Designing a minibinder against a YhcH/YjgK/YiaL family protein

The target is a YhcH/YjgK/YiaL family protein from Bacteroidaceae: MHSLEIGKTELKGKDLLVNVAQTNPKEKENAKLETHKDYIDIQIPLSGTEIMGYTAAQDCLPVDAPYNAEKDITFFEGLAEDYIAVKPGMFAIFFPQDGHAPGITPDGVKKIIVKVKA

The starting binder has 73 residues: RKVFRLIFRFNNYKAIIIYSKEMSYKEMIKRLEKIVKIMKEEIKKDPKFKEVLMIIVENLEEAIKRLKELIAQ

The two are predicted to dock like this:
Amino acid sequence: MHSLEIGKTELKGKDLLVNVAQTNPKEKENAKLETHKDYIDIQIPLSGTEIMGYTAAQDCLPVDAPYNAEKDITFFEGLAEDYIAVKPGMFAIFFPQDGHAPGITPDGVKKIIVKVKA
Amino acid sequence: RKVFRLIFRFNNYKAIIIYSKEMSYKEMIKRLEKIVKIMKEEIKKDPKFKEVLMIIVENLEEAIKRLKELIAQ
Repeated sequence: MHSLEIGKTELKGKDLLVNVAQTNPKEKENAKLETHKDYIDIQIPLSGTEIMGYTAAQDCLPVDAPYNAEKDITFFEGLAEDYIAVKPGMFAIFFPQDGHAPGITPDGVKKIIVKVKA
Repeated sequence: RKVFRLIFRFNNYKAIIIYSKEMSYKEMIKRLEKIVKIMKEEIKKDPKFKEVLMIIVENLEEAIKRLKELIAQ
């Protein structure tokens, strides 16, 4: 098990961000599609397999809520078009044009999220 | 075009999954190279999470190599 402490760190101001998180259990039906406008999103599960949905941003409709500039996030309704398992020892990269629905796990997962200014 | 998904398997890490629907291999390489450059600059400073950045960089460099080989085919 990785010993990294939970929390957010700005490694290079707003240009490179690291978030170590422990997620709650989440079913597929409750995993919302999201996009980020200003950041590339690198998702690294540590403690278990995390299922992640994918739908290209241009196909994500309807908008669940307006763009949140503070968090750099837009949420969308509906299930993703594709789902993949991302296991410990793997990571996934999502660009701003990539709608993704992370967090699908039976028991939660410890993960690292790295954001790089696009 | 439909969803385009790349899965790279490497000795140091089992796989990288890169989704791109409307991004050419050339544009993907350009964006990955930018990430690598930014992270390498930070690695030189002996930062918190240096080992995480090093893992990402090592695997992205291999992915870039593989993408260049695919373009050359």

At the site, the binder's second strand pairs with the target strand carrying Phe91 and Ile93. Its two helices and their connecting loop cover a hydrophobic surface that includes target Leu11, Leu16, Ile40, Ile42 and Phe95, while polar contacts reach target Lys12, Gln58 and Asp82. All structures and binding outcomes here are computed, not measured.

Each variant is made from the current lead, the best design so far, and compared with it. Residues belong to the binder unless marked as the target's.

In this binder, M23R is predicted to leave binding about the same. The loop methionine rests against target Phe95, whereas arginine forms a salt bridge with target Asp98, and Glu22 loses its hydrogen bond to target Gln58. These changes may offset one another, and Met23 stays.

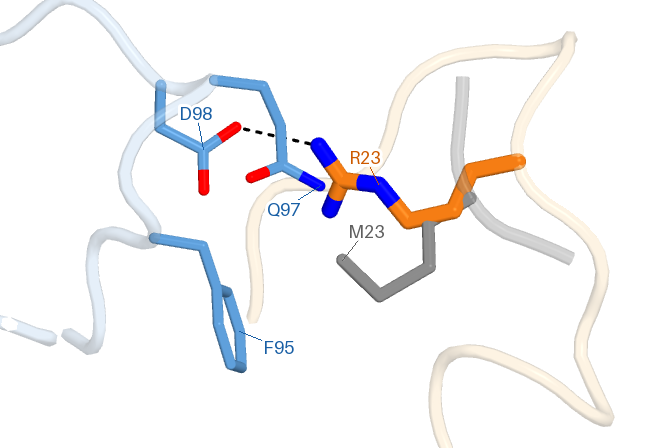
M23R with target Phe95, Gln97 and Asp98, showing the old side chain in gray, the new one in orange and target residues in blue. Throughout, dashed lines are the polar contacts of just the one model drawn; the text counts only contacts that most of the models share.

Swapped into the current lead, K2N makes little difference to modelled binding. Neither lysine nor asparagine holds a lasting contact with the target from this loop position, which probably explains the tolerance. The edit is set aside.

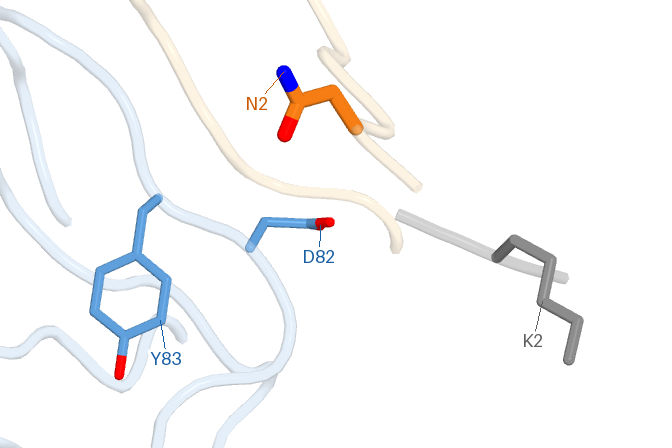
K2N with target Asp82 and Tyr83, the old binder overlaid on the new pose.

If the binder takes on K14E, its engagement with the target is expected to be preserved. This second-strand residue hydrogen-bonds to target Gly89 through its backbone, which works with either charge on the side chain. Lys14 stays.

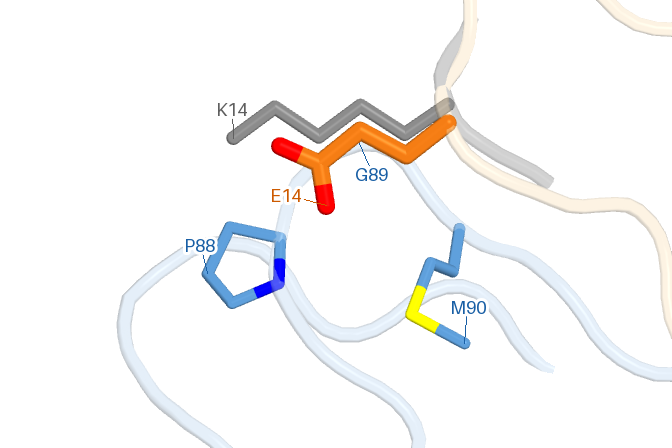
K14E with target Pro88, Gly89 and Met90.

With K48E, the predicted complex holds together much as before. The loop lysine only grazes target Thr9 and Leu11, and glutamate only grazes target Leu4, so there seems little to gain or lose. The edit is not kept.

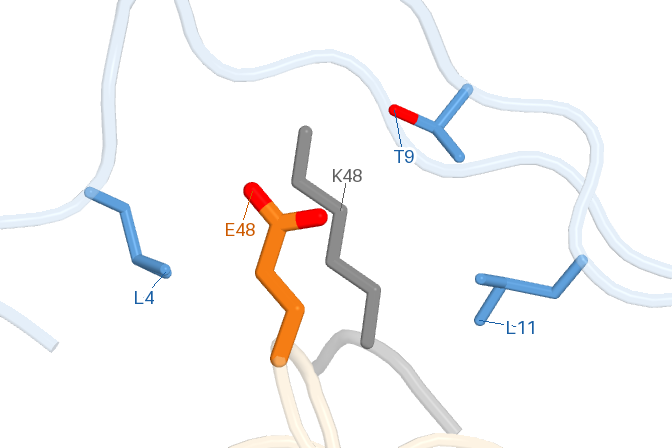
K48E with target Leu4, Thr9 and Leu11.

The variant combining I17V, S20A, E42I and P47L maintains its predicted affinity. Val17 keeps the strand's backbone pairing but no longer reaches target Met90, while Ile42 in the first helix adds contact with target Leu11. Loop positions 20 and 47 offer little contact before or after. None of the edits is carried forward.

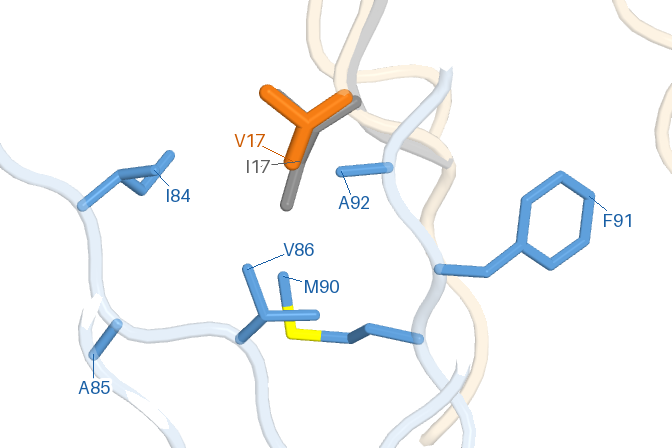
I17V with target Ile84, Ala85, Val86, Met90, Phe91 and Ala92.

In this binder, Y13M does not appreciably alter computed binding. Tyrosine in the second strand lies against target Gly89, and the flexible methionine also reaches target Phe91. Meanwhile Val3 loses contact with target Tyr54. Tyr13 stays.

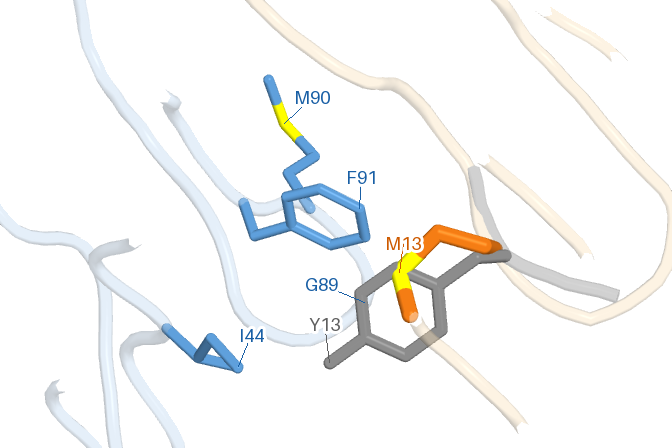
Y13M with target Ile44, Gly89, Met90 and Phe91.

Introduced into the current lead, I38V leaves predicted binding similar. This first-helix position trades a glancing contact with target Val116 for packing against target Leu16. Both side chains are branched and hydrophobic, and either appears adequate. Ile38 remains.

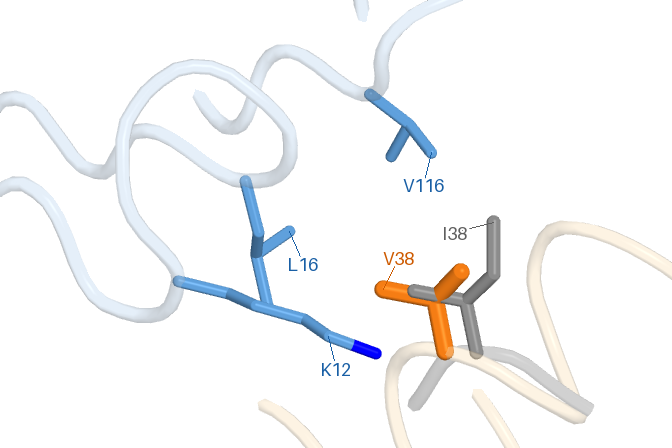
I38V with target Lys12, Leu16 and Val116.

If the binder adopts V3A, its modelled engagement is preserved. Alanine still reaches target Tyr54 from the opening loop, suggesting that this contact does not need valine's bulk. The starting design remains the current lead.

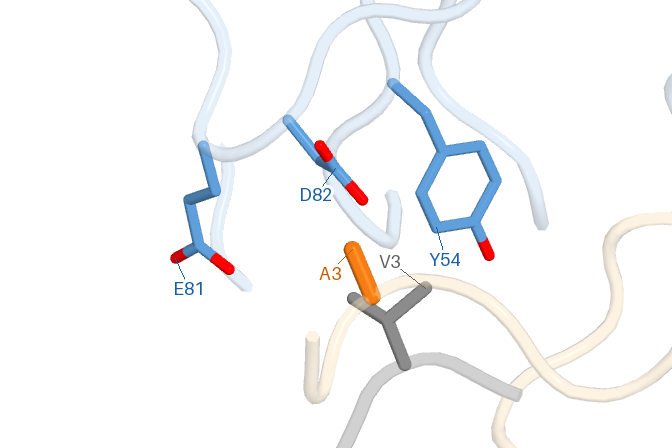
V3A with target Tyr54, Glu81 and Asp82.

Owing to L53A, the complex is predicted to weaken. Leucine extends from the second helix to target Leu11 and Leu16, and alanine is too short to reach them. Met39 and Glu51 pick up contacts, apparently without compensating. The likely cost is poorer hydrophobic packing, against the target or within the binder, and Leu53 stays.

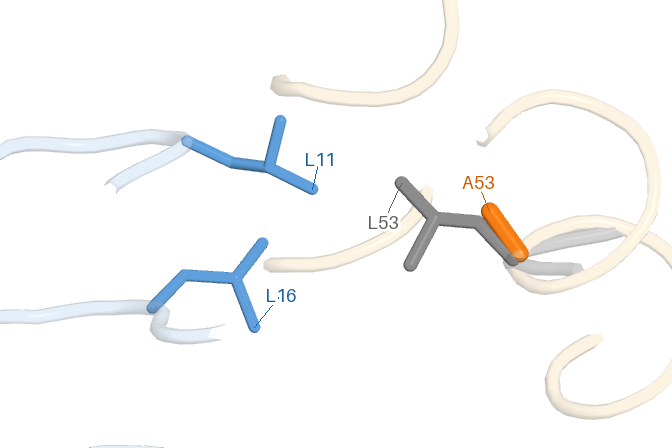
L53A with target Leu11 and Leu16.

The K34R variant's predicted affinity increases. Lysine in the first helix only brushes the target's terminal Ala118, whereas arginine packs against it and hydrogen-bonds to the backbone of target Lys117. Elsewhere, Arg5 gains a hydrogen bond to the backbone of target Tyr83, Ile17 packs against target Ile93, and Glu22 against target Gln58. The benefit may come from securing the target's chain end, from these wider adjustments, or both. This variant becomes the current lead.

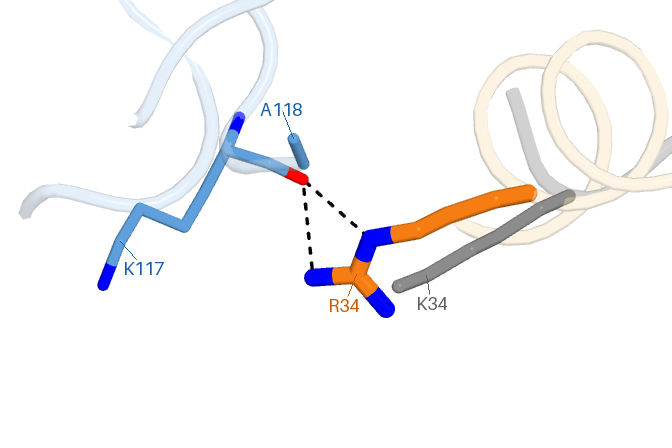
K34R with target Lys117 and Ala118.

In this binder, R5Y, Y19F, E41L and I56V together sharply reduce predicted binding. Tyr5 in the first strand still touches target Ile84 but loses arginine's salt bridge to target Asp82 and hydrogen bond to target Tyr83. Leu41 in the first helix cannot keep the salt bridge to target Lys12. The shorter Val56 in the second helix retains target Phe91 but loses target Ile42, Ile44 and Val114. Position 19 has only faint contacts to give up. Both charge pairing and hydrophobic packing suffer, so no single edit can be blamed, and all are discarded.

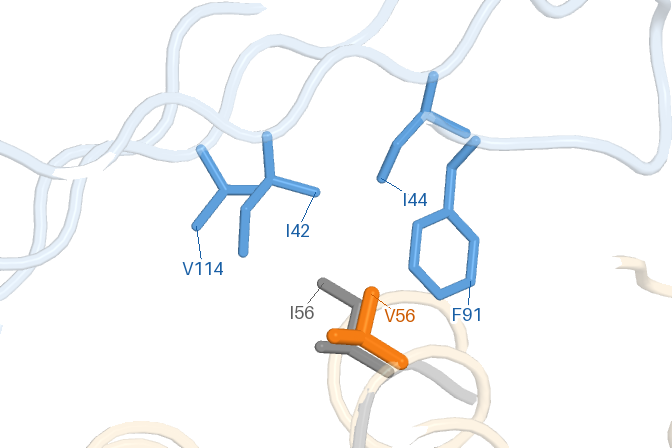
I56V with target Ile42, Ile44, Phe91 and Val114.

Swapped into the current lead together, K2N, Y13W, I18V and R31Y boost modelled binding. Trp13 keeps the contacts tyrosine now makes with target Gly89, Met90 and Phe91, and its larger ring system adds target Met1 and Ile44. Tyr31 in the first helix preserves arginine's contact with target Phe95 and hydrogen bond to target Gln97, while adding packing against target Ile40, Pro96 and Gln97. Val18 touches target Tyr54 and Ile84 as isoleucine does, and Asn2 remains unengaged. Broader aromatic coverage of hydrophobic surface is a plausible cause, though neither aromatic edit is tested alone. All four enter the current lead.

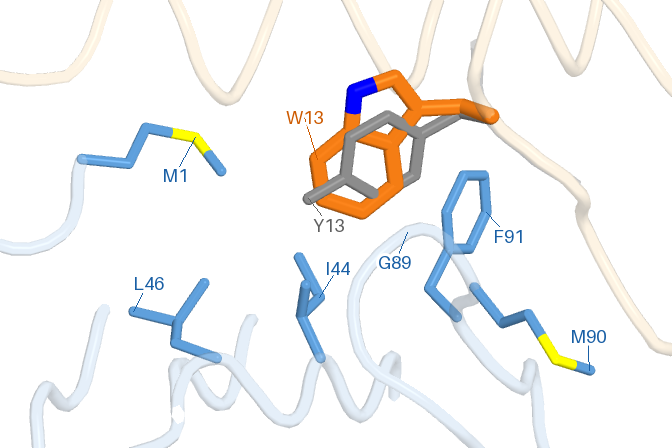
Y13W with target Met1, Ile44, Leu46, Gly89, Met90 and Phe91.

If the binder takes on L32M, its engagement is expected to hold steady. This first-helix position goes from packing against target Phe95 to skimming it, and Ile56 and Leu60 lose contact with target Phe91. The contacts do not explain why these losses are tolerated. Leu32 stays.

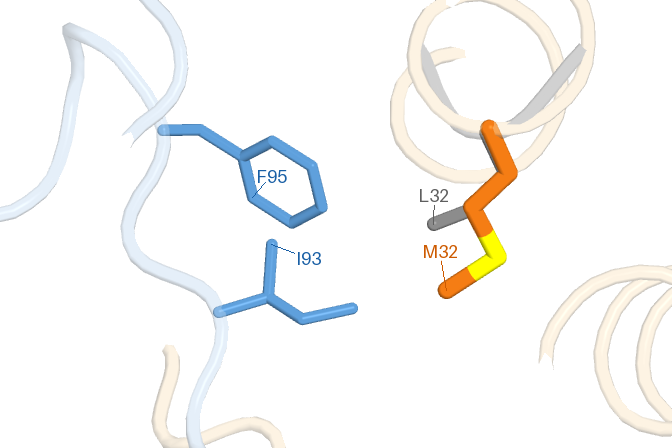
L32M with target Ile93 and Phe95.

With K14S, I16L, M23I and E42A, the computed complex is about as strong as before. Ser14 and Leu16 preserve the backbone pairing. The strand sits differently than at the start, with position 16 now bonding to target Phe91 and Ile93 in place of position 17. Ile23 keeps methionine's contacts, while Ala42 largely lets go of target Lys12 and Leu16. Leu53 also loses its target contacts, hinting that the earlier alanine penalty involves the binder's own packing. The edits are not kept.

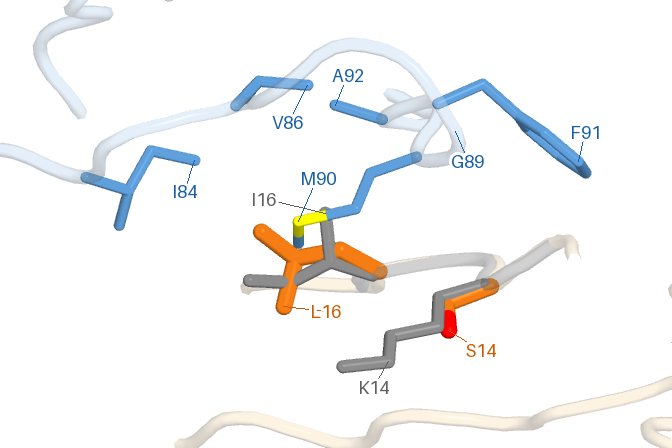
I16L and K14S with target Ile84, Val86, Gly89, Met90, Phe91 and Ala92.

The K14E variant, now made from the current lead, maintains its predicted affinity. Glutamate keeps the backbone hydrogen bonds to target Gly89 and Phe91 and the packing against target Met90. Charge again seems unimportant here, and Lys14 remains.

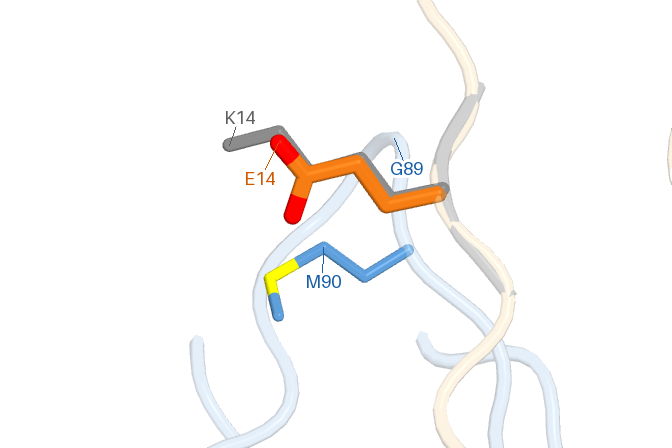
K14E with target Gly89 and Met90.

In this binder, R1K, A15D, I16V and P47N together greatly reduce predicted binding. Asp15 loses alanine's contact with target Phe91. Val16 loses both the packing against target Ile84 and Ala92 and the backbone bonds to target Phe91 and Ile93. In the loops, Lys1 gives up a faint contact and Asn47 settles against target Leu11. Aspartate is charged and poorly suited to strands, so placing it by a hydrophobic surface may undo the pairing, but its effect is not isolated. The variant is discarded.

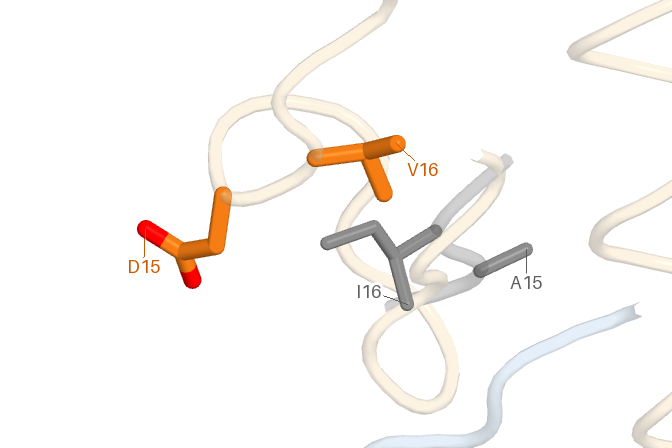
I16V and A15D, with the old binder overlaid on the new pose and no target residue near enough to draw.

Placed in the current lead, S20V has little effect on modelled binding. The loop exchanges a backbone hydrogen bond to target Tyr54 for packing against target Ala56. Arg1 gains a salt bridge to target Asp59 while Glu22 releases target Gln58, perhaps an even trade. Ser20 stays.

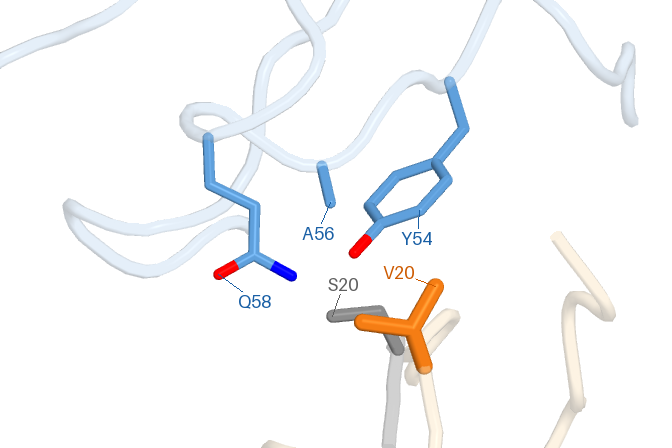
S20V with target Tyr54, Ala56 and Gln58.

If the binder takes on R34K, E42L, P47Q and L60F, its engagement is predicted to be preserved. Lys34 now hydrogen-bonds to the backbone of target Lys117 and Ala118, so arginine is not the only way to hold that chain end. Leu42 and Gln47 pack against target Leu11, and Phe60 in the second helix adds target Ile42, but Ile17, Met28 and Leu32 lose target Phe95. Gains may mask losses, and the current lead is unchanged.

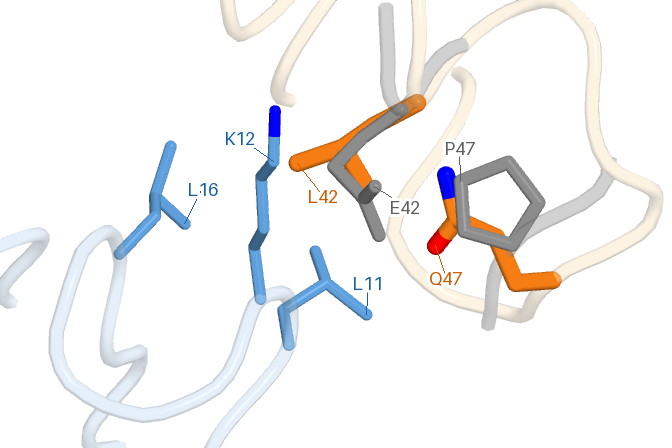
E42L and P47Q with target Leu11, Lys12 and Leu16.

Owing to E22G, the modelled complex weakens. The loop glutamate packs against and hydrogen-bonds to target Gln58, and glycine does neither. Yet M23R loses that bond and S20V loses both contacts without a penalty, so glycine's added flexibility may be part of the cost. Glu22 stays.

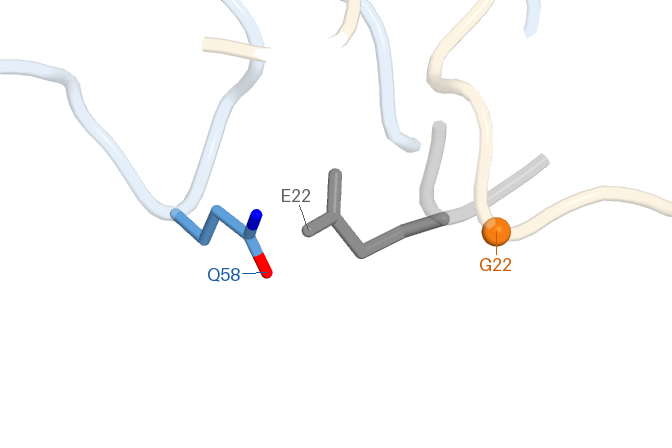
E22G with target Gln58.

The best design overall carries K2N, Y13W, I18V, R31Y and K34R, and is predicted to bind far better than the start, with a confidently modelled interface: RNVFRLIFRFNNWKAIIVYSKEMSYKEMIKYLERIVKIMKEEIKKDPKFKEVLMIIVENLEEAIKRLKELIAQ

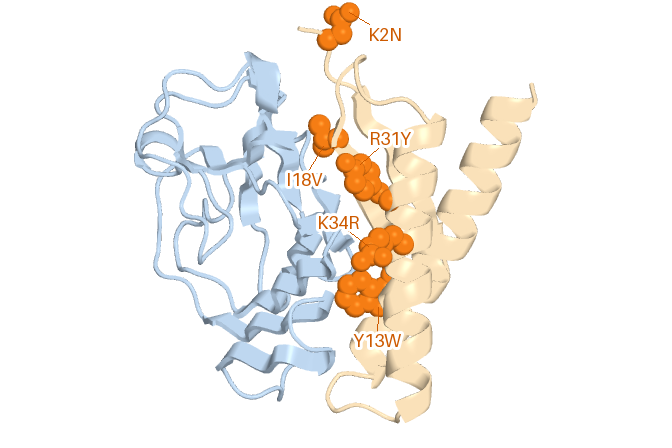
The whole final complex, with the target in pale blue, the binder in pale orange and side chains that differ from the start as orange spheres.

For this target, the predictions favor a binder strand paired along target Gly89 to Ile93 and flanked by hydrophobic packing. Positions 14 and 16 supply the backbone bonds. Position 14 accepts lysine, glutamate or serine, while positions 15 to 18 are nonpolar in the favored designs. Large aromatics at 13 and 31, introduced together with other edits, appear to suit the surfaces around target Phe91 and Phe95. Ile35, Phe49, Leu53, Ile56 and Leu60 provide bulky hydrophobic cover for the target's strands.

Around that core, the predictions favor a long hydrogen-bond donor at 34 that reaches the target's chain end, with arginine the best supported. They also favor keeping Arg5 opposite target Asp82, Glu41 opposite target Lys12 and Glu22 beside target Gln58. They argue directly against alanine at 53 and glycine at 22. On the less specific evidence of combined edits, they also argue against putting a charge at 15, shortening Ile16 or Ile56, or giving up the salt bridges at 5 and 41.